Fitting a small helical binder to a radical SAM protein

How do you hold on to a surface where oily side chains lie among charged ones? A binder has to cover the hydrophobic groups without stranding the charges, and every polar group it takes out of water needs a new partner. That is the problem posed by this site on a radical SAM protein from Eubacteriales.

Here is the target: MPRALFEKLGNARFISHLDLMRLFQRAFKRAGLPLTHTQGFNPRPSVSIALPLSLGAESRCELLDFDLEQPVSLDDIRDRLNDALIDGIRVREVYDGGAKIKNLALLQSRLILEYDAGVPEGGEEAIRELFTREALILEKKNRNGVTQQNIIPMIRDLKMSRISEGELELSVLHCCQNPSLNPMQLGAAIGKYLPERTPDYIRVCREEIYTEEKTVFR

And here is our starting design, a minibinder of 64 residues in three helices: GEYSAEELREILQRMEKRLEKLQRKLQKEYQGEDLNDYYESDEASDVMEEFRELAEKRLDLKQQ

A model of the two together, with the target as the first chain:
């Protein structure tokens, strides 16, 4: 089953997961690349994304599994899809023989914390100390209620640097499947435990996907 | 009024600041929650859907 590695950047970050799926289905049609359909009473086009991206987040490393009714060269699929996609969504590569989705374990995510008045005095040091603690408990709200979650075990590596007067960069390697950490929860932790260091805005980009053994997942 | 592909490009560029402003507001209100849960119940979701519709319309015009 072929797999596309694609990026979703810029204003395309505001396209929801459901709309992205529909956008791809339309792109396959525009490109003359007819998808096979699933079996059963309610057949659906054979297209799926394993790790739905949060609305508003960017990614360089999204994965789309799909199946075509007839063989087409992998480079031709990439080129035709790219001619049929909106700005900000671009297929980097199409390949066969991708690994099993159950082996997705970790994401490398890049967060930019923006401070309109500049990074507060001592802010870098305070945030660095925060994430060295053994526990940071956050509430996670959902349709069924509220749960408590310690986010520290789901952070496998964290690097921080100041990239301008008003910007801190966090590069975090974190769990993404059983268990799963949303990288925006690092911002929530800052807001809860260091309210005077709360960023005015956070940008998130997925940079890479790994197995539990920290090999690049494809 | 229908817009040309170039006019749509300009409209879409101007929407960037509007979408960013909405995202800033949502981040403050929901403190790290997944915004997908609020997409269909919020004024922000209407702006985001308008962006998608205009972006696809521009794509269709460019392929003519």

Every structure here is computed, and the effect of each change is inferred from those predictions, with nothing measured. We compare each mutant with the baseline, the best design up to that point. Changes are always to the binder, and I will say when a residue belongs to the target.

We begin with G32->E, at a loop glycine that only grazes target M184 and Q185. The prediction: a worse binder. The glutamate finds no lasting partner, so it adds bulk and charge for no visible return.

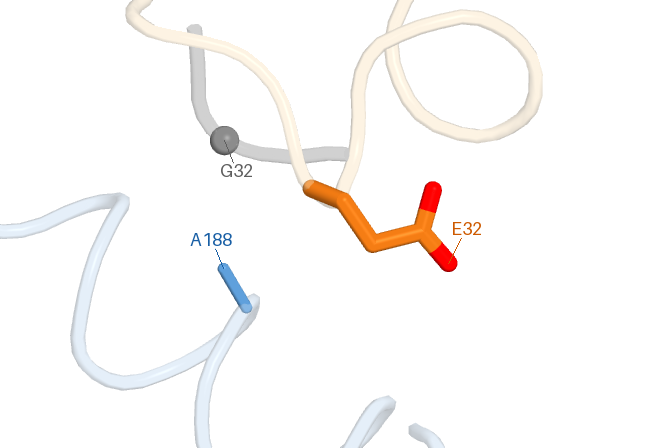
G32->E near target A188, with the old binder overlaid on the new pose; in the close-ups, old side chains are gray, new ones orange and target residues blue. Dashes in these pictures mark polar contacts in a single prediction; some don't hold up in repeat predictions, and the text doesn't count them.

Now the opposite charge at that same lightly touching glycine, G32->K. Introducing it lowers the predicted affinity. Lysine finds no steady contact either, and binder Q23 loses its hydrogen bond to the backbone of target G56. Since both charges fail, the loop may need glycine's small size or backbone freedom.

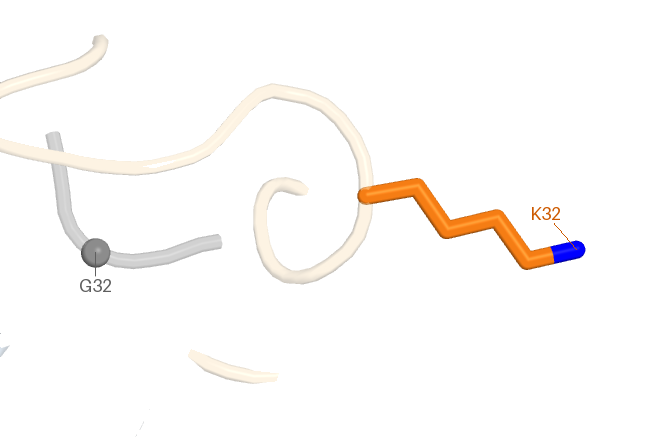
G32->K, with the old binder overlaid on the new pose and no target residue near enough to draw.

L59->Y replaces a third-helix leucine that rests against target R30, A84 and L85. This mutant is predicted to bind less well than the baseline. Tyrosine reaches further, touching target I86 and hydrogen bonding to the backbone of target D83 and A84. But binder A55 comes off target I86, and binder E56 loses its salt bridge to target R30. The ring seems to make its contacts at its neighbors' expense.

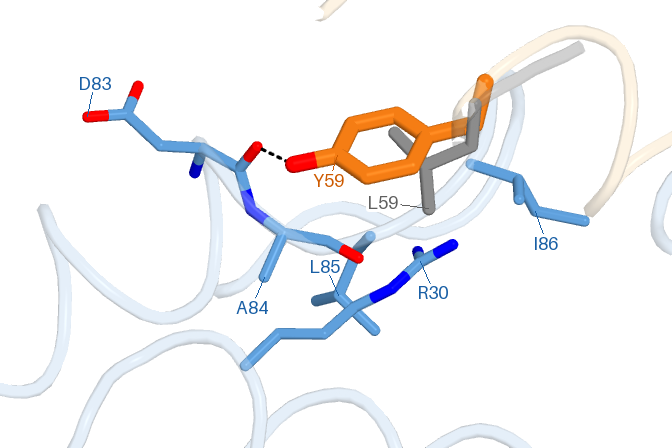
L59->Y among target R30, D83, A84, L85 and I86.

Next we combine R24->A, E33->K and R52->Q. R24 forms salt bridges with target E114 and D116 and leans on target Y201. E33 lies against target K141, while R52 touches target I15 and pairs with target D19. The computed effect is strongly unfavorable. Alanine keeps only the Y201 contact, lysine has no steady partner, and glutamine trades the salt bridge for a hydrogen bond to the D19 backbone. Poorer charge matching is a plausible cause, though we cannot blame any one change.

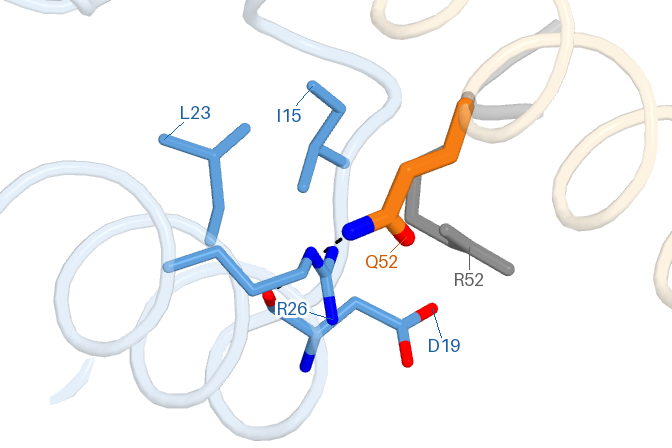
R52->Q with target I15, D19, L23 and R26.

With L59->W we return to the leucine beside target R30, A84 and L85. Again, a worse binder is predicted. Tryptophan touches target I86 and hydrogen bonds to the L85 backbone, but binder A55 and E56 lose the same contacts as with tyrosine. That repetition suggests a large ring crowds this spot.

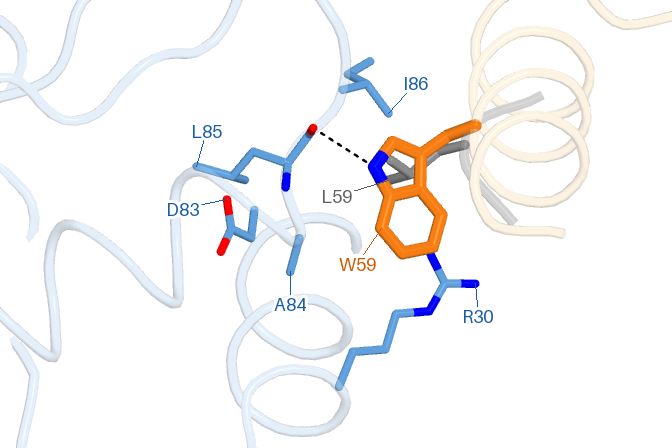
L59->W among target R30, D83, A84, L85 and I86.

E16->Q removes the charge from a first-helix residue lying against target N11. The change reduces the modelled affinity. Glutamine keeps that contact and even adds a hydrogen bond to N11, while binder E20 moves from target Y201 to target R13. These contacts do not explain the decline.

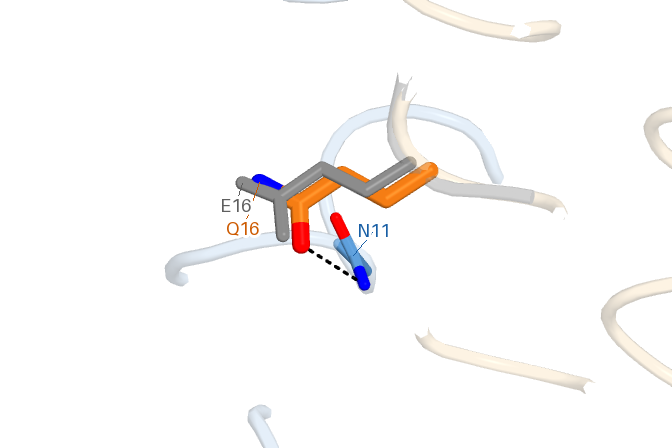
E16->Q beside target N11.

L19->M alters a leucine that sits against target F14. The mutant is expected to bind about as well as the baseline. Methionine covers the same ring, so either flexible hydrophobic side chain appears to serve. We keep leucine.

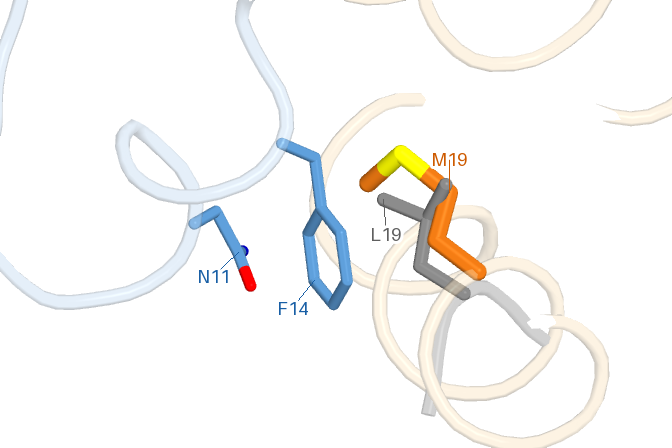
L19->M with target N11 and F14.

N36->S shortens a second-helix residue that hydrogen bonds to the backbone of target L55. The predicted effect is neutral. Serine preserves the bond, presumably because its hydroxyl can stand in for the amide. Asparagine stays.

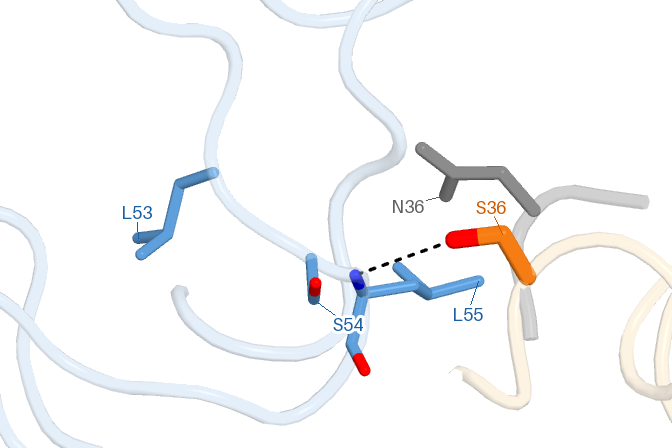
N36->S beside target L53, S54 and L55.

Now take R24->E, E33->M and E56->W together. The old residues pair with target E114 and D116, touch target K141, and pair with target R26 and R30, respectively. The prediction: a far worse binder. No reliable bound arrangement emerges, so we have no new contacts to read. An acid facing acids and a bulky ring replacing salt bridges are both reasonable suspects.

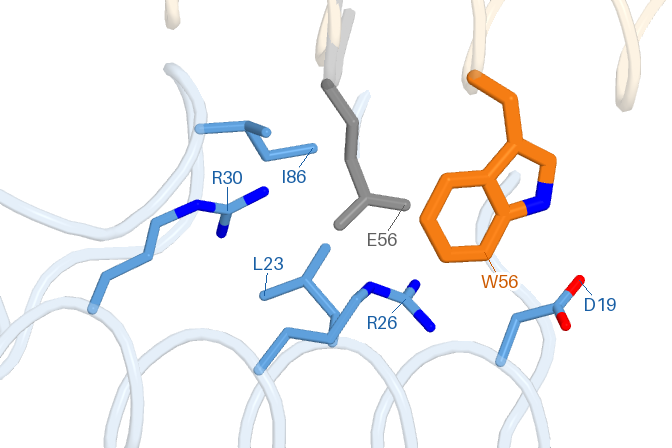
E56->W, overlaid on the earlier design's pose, with target D19, L23, R26, R30 and I86.

E20->D, R24->D and Q27->R all fall in the first helix. E20 touches target Y201 close to target E114, and R24 pairs with target E114 and D116. Q27 nestles against target M184, Y201 and I202, hydrogen bonding to the I202 backbone. Introducing these changes sharply lowers the predicted affinity. The binder's placement is again uncertain. Both mutants with an acid at position 24 behave this way, which suggests repulsion, although neither tests it alone.

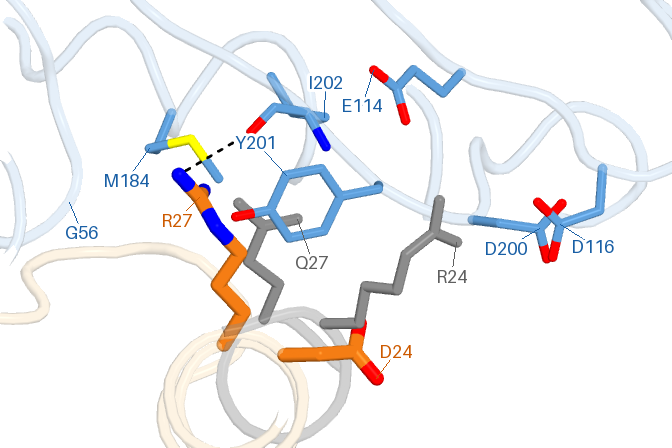
Q27->R and R24->D with target E114, D116, M184, D200, Y201 and I202.

R24->K keeps the positive charge at the position that pairs with target E114 and D116 and touches target Y201. This mutant is modelled as roughly the baseline's equal. Lysine retains the Y201 contact but loses the salt bridges, while binder E20 gains one with target R13. So those particular arginine bridges seem dispensable, and a long, positive side chain may suffice. We stay with arginine.

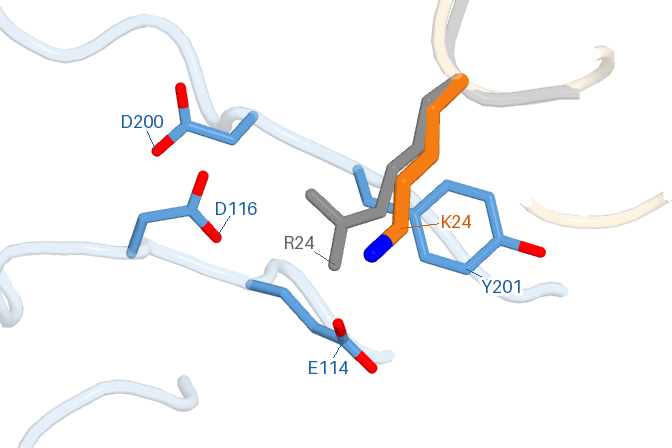
R24->K with target E114, D116, D200 and Y201.

Consider E16->D, Q31->P and E56->R. E16 touches target N11, Q31 brushes target A188, and E56 pairs with target R26 and R30. The computed effect on binding is about neutral. Aspartate and proline keep the old contacts, whereas arginine gives up the salt bridges and sits near the like charge of R26. New contacts from binder L12 and L19 to target N11, and from binder F51 to target F14, may compensate. The baseline stands.

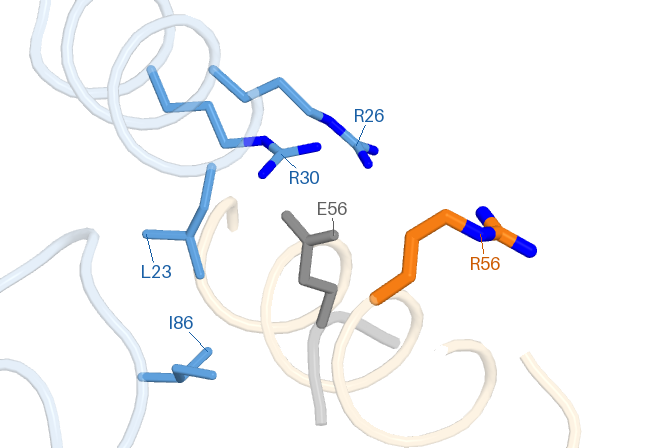
E56->R with target L23, R26, R30 and I86.

The next mutant carries D34->S, F51->I and D60->N. D34 skims target S54 and N182, F51 lies against target N11 and I15, and D60 pairs with target R30. We get a far worse predicted binder. The pose shifts, serine has no steady contact, isoleucine only grazes target F14, and asparagine barely reaches R30. Losing aromatic packing and a salt bridge together could account for it, but we cannot separate their effects.

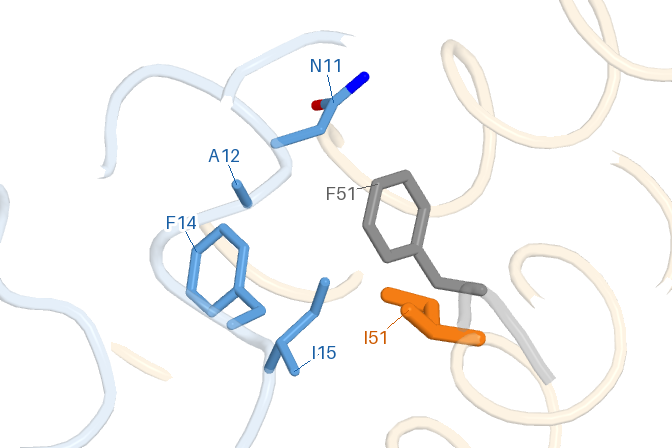
F51->I with target N11, A12, F14 and I15.

Q23->L replaces a first-helix glutamine that lies against target F14 and Y201 and hydrogen bonds to target R13, Y201 and the G56 backbone. Introducing leucine raises the predicted affinity. The hydrogen bonds go, and leucine fits against F14, G56 and Y201. Elsewhere, binder D34 gains a hydrogen bond to target S54, and binder E20 pairs with target R13. Between aromatic rings, a hydrocarbon probably pays better than an amide that has to shed its water. This mutant becomes the baseline.

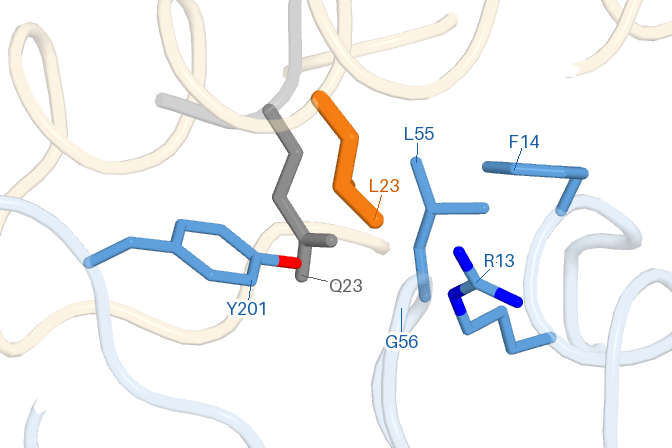
Q23->L among target R13, F14, L55, G56 and Y201.

D34->T changes the loop aspartate that now touches and hydrogen bonds to target S54. The mutant is predicted to bind more weakly than the new baseline. Threonine lies against target K140 instead, and binder N36 loses its hold on target L53, S54 and L55. Aspartate may help keep this whole stretch in position, so it stays.

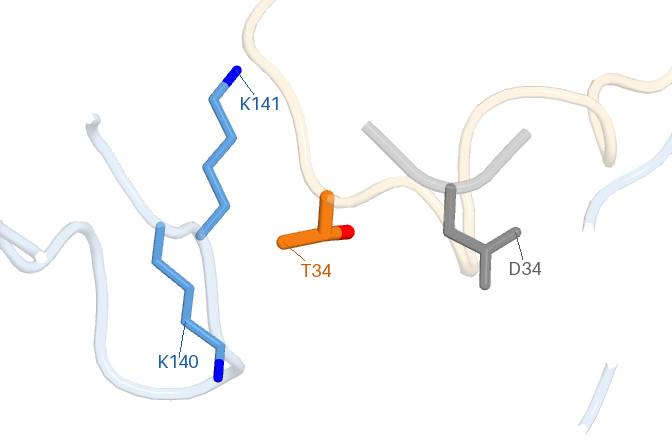
D34->T with target K140 and K141, the old binder overlaid on the new pose.

L54->V, E56->R and Q63->E all sit in the third helix. L54 has no steady target contact, E56 pairs with target R26 and R30, and Q63 hydrogen bonds to the backbone of target D83. The predicted effect is strongly favorable. Valine still has no lasting contact. Arginine forms a salt bridge with target D19, despite target R22 nearby, and the new glutamate takes over R26 and R30 while touching target L23. Binder Y39 also gains a hydrogen bond to D19.

The helix seems to settle differently, with its charges matched to new partners. Remember that E56->R appeared earlier in a neutral mutant, so its value may depend on its company. The credit belongs to the group, and we carry all three changes into the baseline.

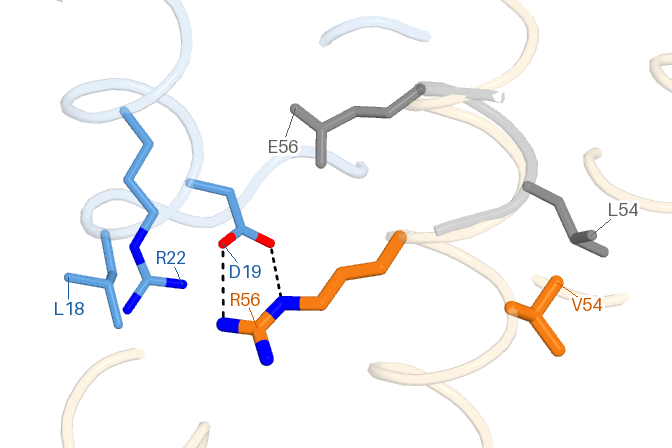
E56->R and L54->V with target L18, D19 and R22, the old binder overlaid on the new pose.

Now we try E20->T, Y39->F and R58->L. E20 pairs with target R13. Y39 touches target S16, D19 and L55 and hydrogen bonds to D19, while R58 lies against target N11 and bonds to its backbone. The prediction: a much worse binder. The pose shifts. Threonine hydrogen bonds to R13 and touches target Y201, phenylalanine rests on target F14 and L55 with no hydroxyl to offer D19, and leucine finds no steady partner. Together, these polar groups probably helped to hold the binder in register.

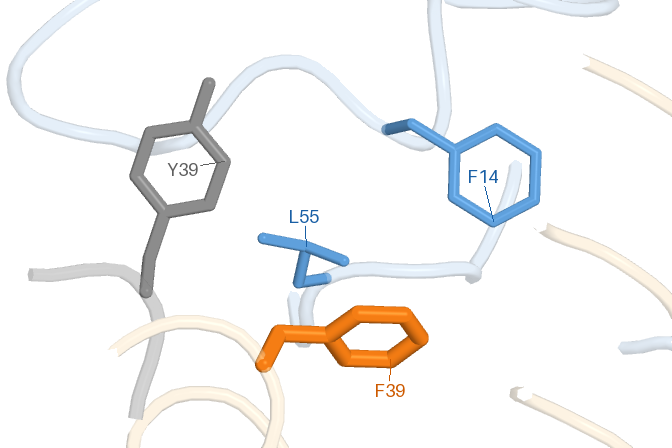
Y39->F with target F14 and L55, the old binder overlaid on the new pose.

Then come Q31->Y, Y39->L and E63->M. Q31 brushes target G187, A188 and G191. Y39 spans target S16, D19 and L55, bonding to D19, and E63 touches target L23 and pairs with target R26 and R30. These changes greatly lower the expected affinity. The new tyrosine spreads across target M184, G187, A188, T198 and I202 and bonds to the backbone of target P199. But leucine keeps only L55, methionine hardly reaches the arginines, and binder L23 leaves target G56 and Y201. The new packing apparently cannot repay those combined losses.

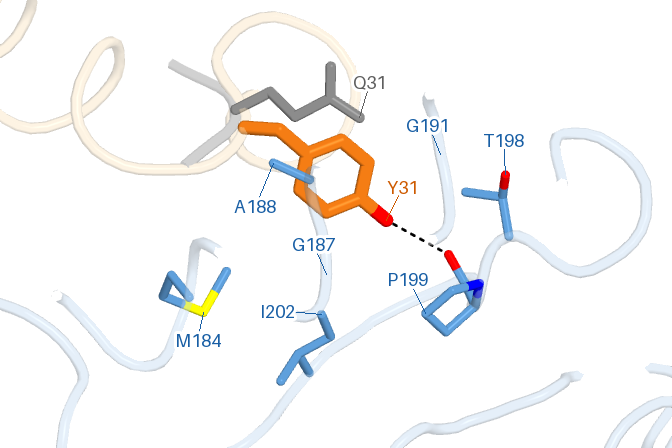
Q31->Y among target M184, G187, A188, G191, T198, P199 and I202.

The best design, then, carries Q23->L, L54->V, E56->R and Q63->E. It has a confidently modelled interface and is predicted to bind far better than the starting design.

Here is its sequence: GEYSAEELREILQRMEKRLEKLLRKLQKEYQGEDLNDYYESDEASDVMEEFREVARKRLDLKEQ

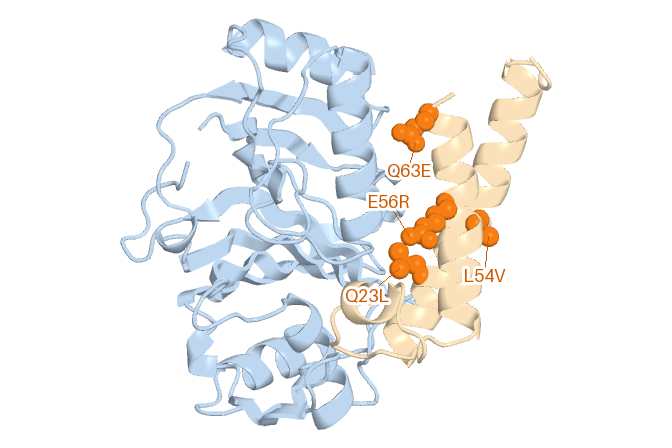
The final complex, with the target pale blue, the binder pale orange and the side chains that differ from the start as orange spheres.

So what does this target want? The predictions favor a hydrophobic center around target F14, L55 and Y201, covered by binder L19, L23, M48 and F51. Leucine at position 23 is the clearest single gain, and methionine is tolerated at 19. Beside them, binder Q27 reaches the backbone of target I202. In the loop and second helix, the predictions favor glycine at 32, aspartate at 34, and a small hydrogen-bonding side chain at 36.

Around that center, they favor matched polar partners: an acid at binder position 20 for target R13, arginine or lysine at 24 near target E114 and D116, tyrosine at 39 and arginine at 56 for target D19, and glutamate at 63 for target R26 and R30. Much of this evidence comes from grouped changes, so the pattern is firmer than any one assignment.

They disfavor charged side chains at binder position 32, glutamine at 16, threonine at 34, probably acids at 24, and large rings at 59, at least in its starting placement. And they warn us against judging a side chain by its new contacts alone, without asking what its neighbors give up.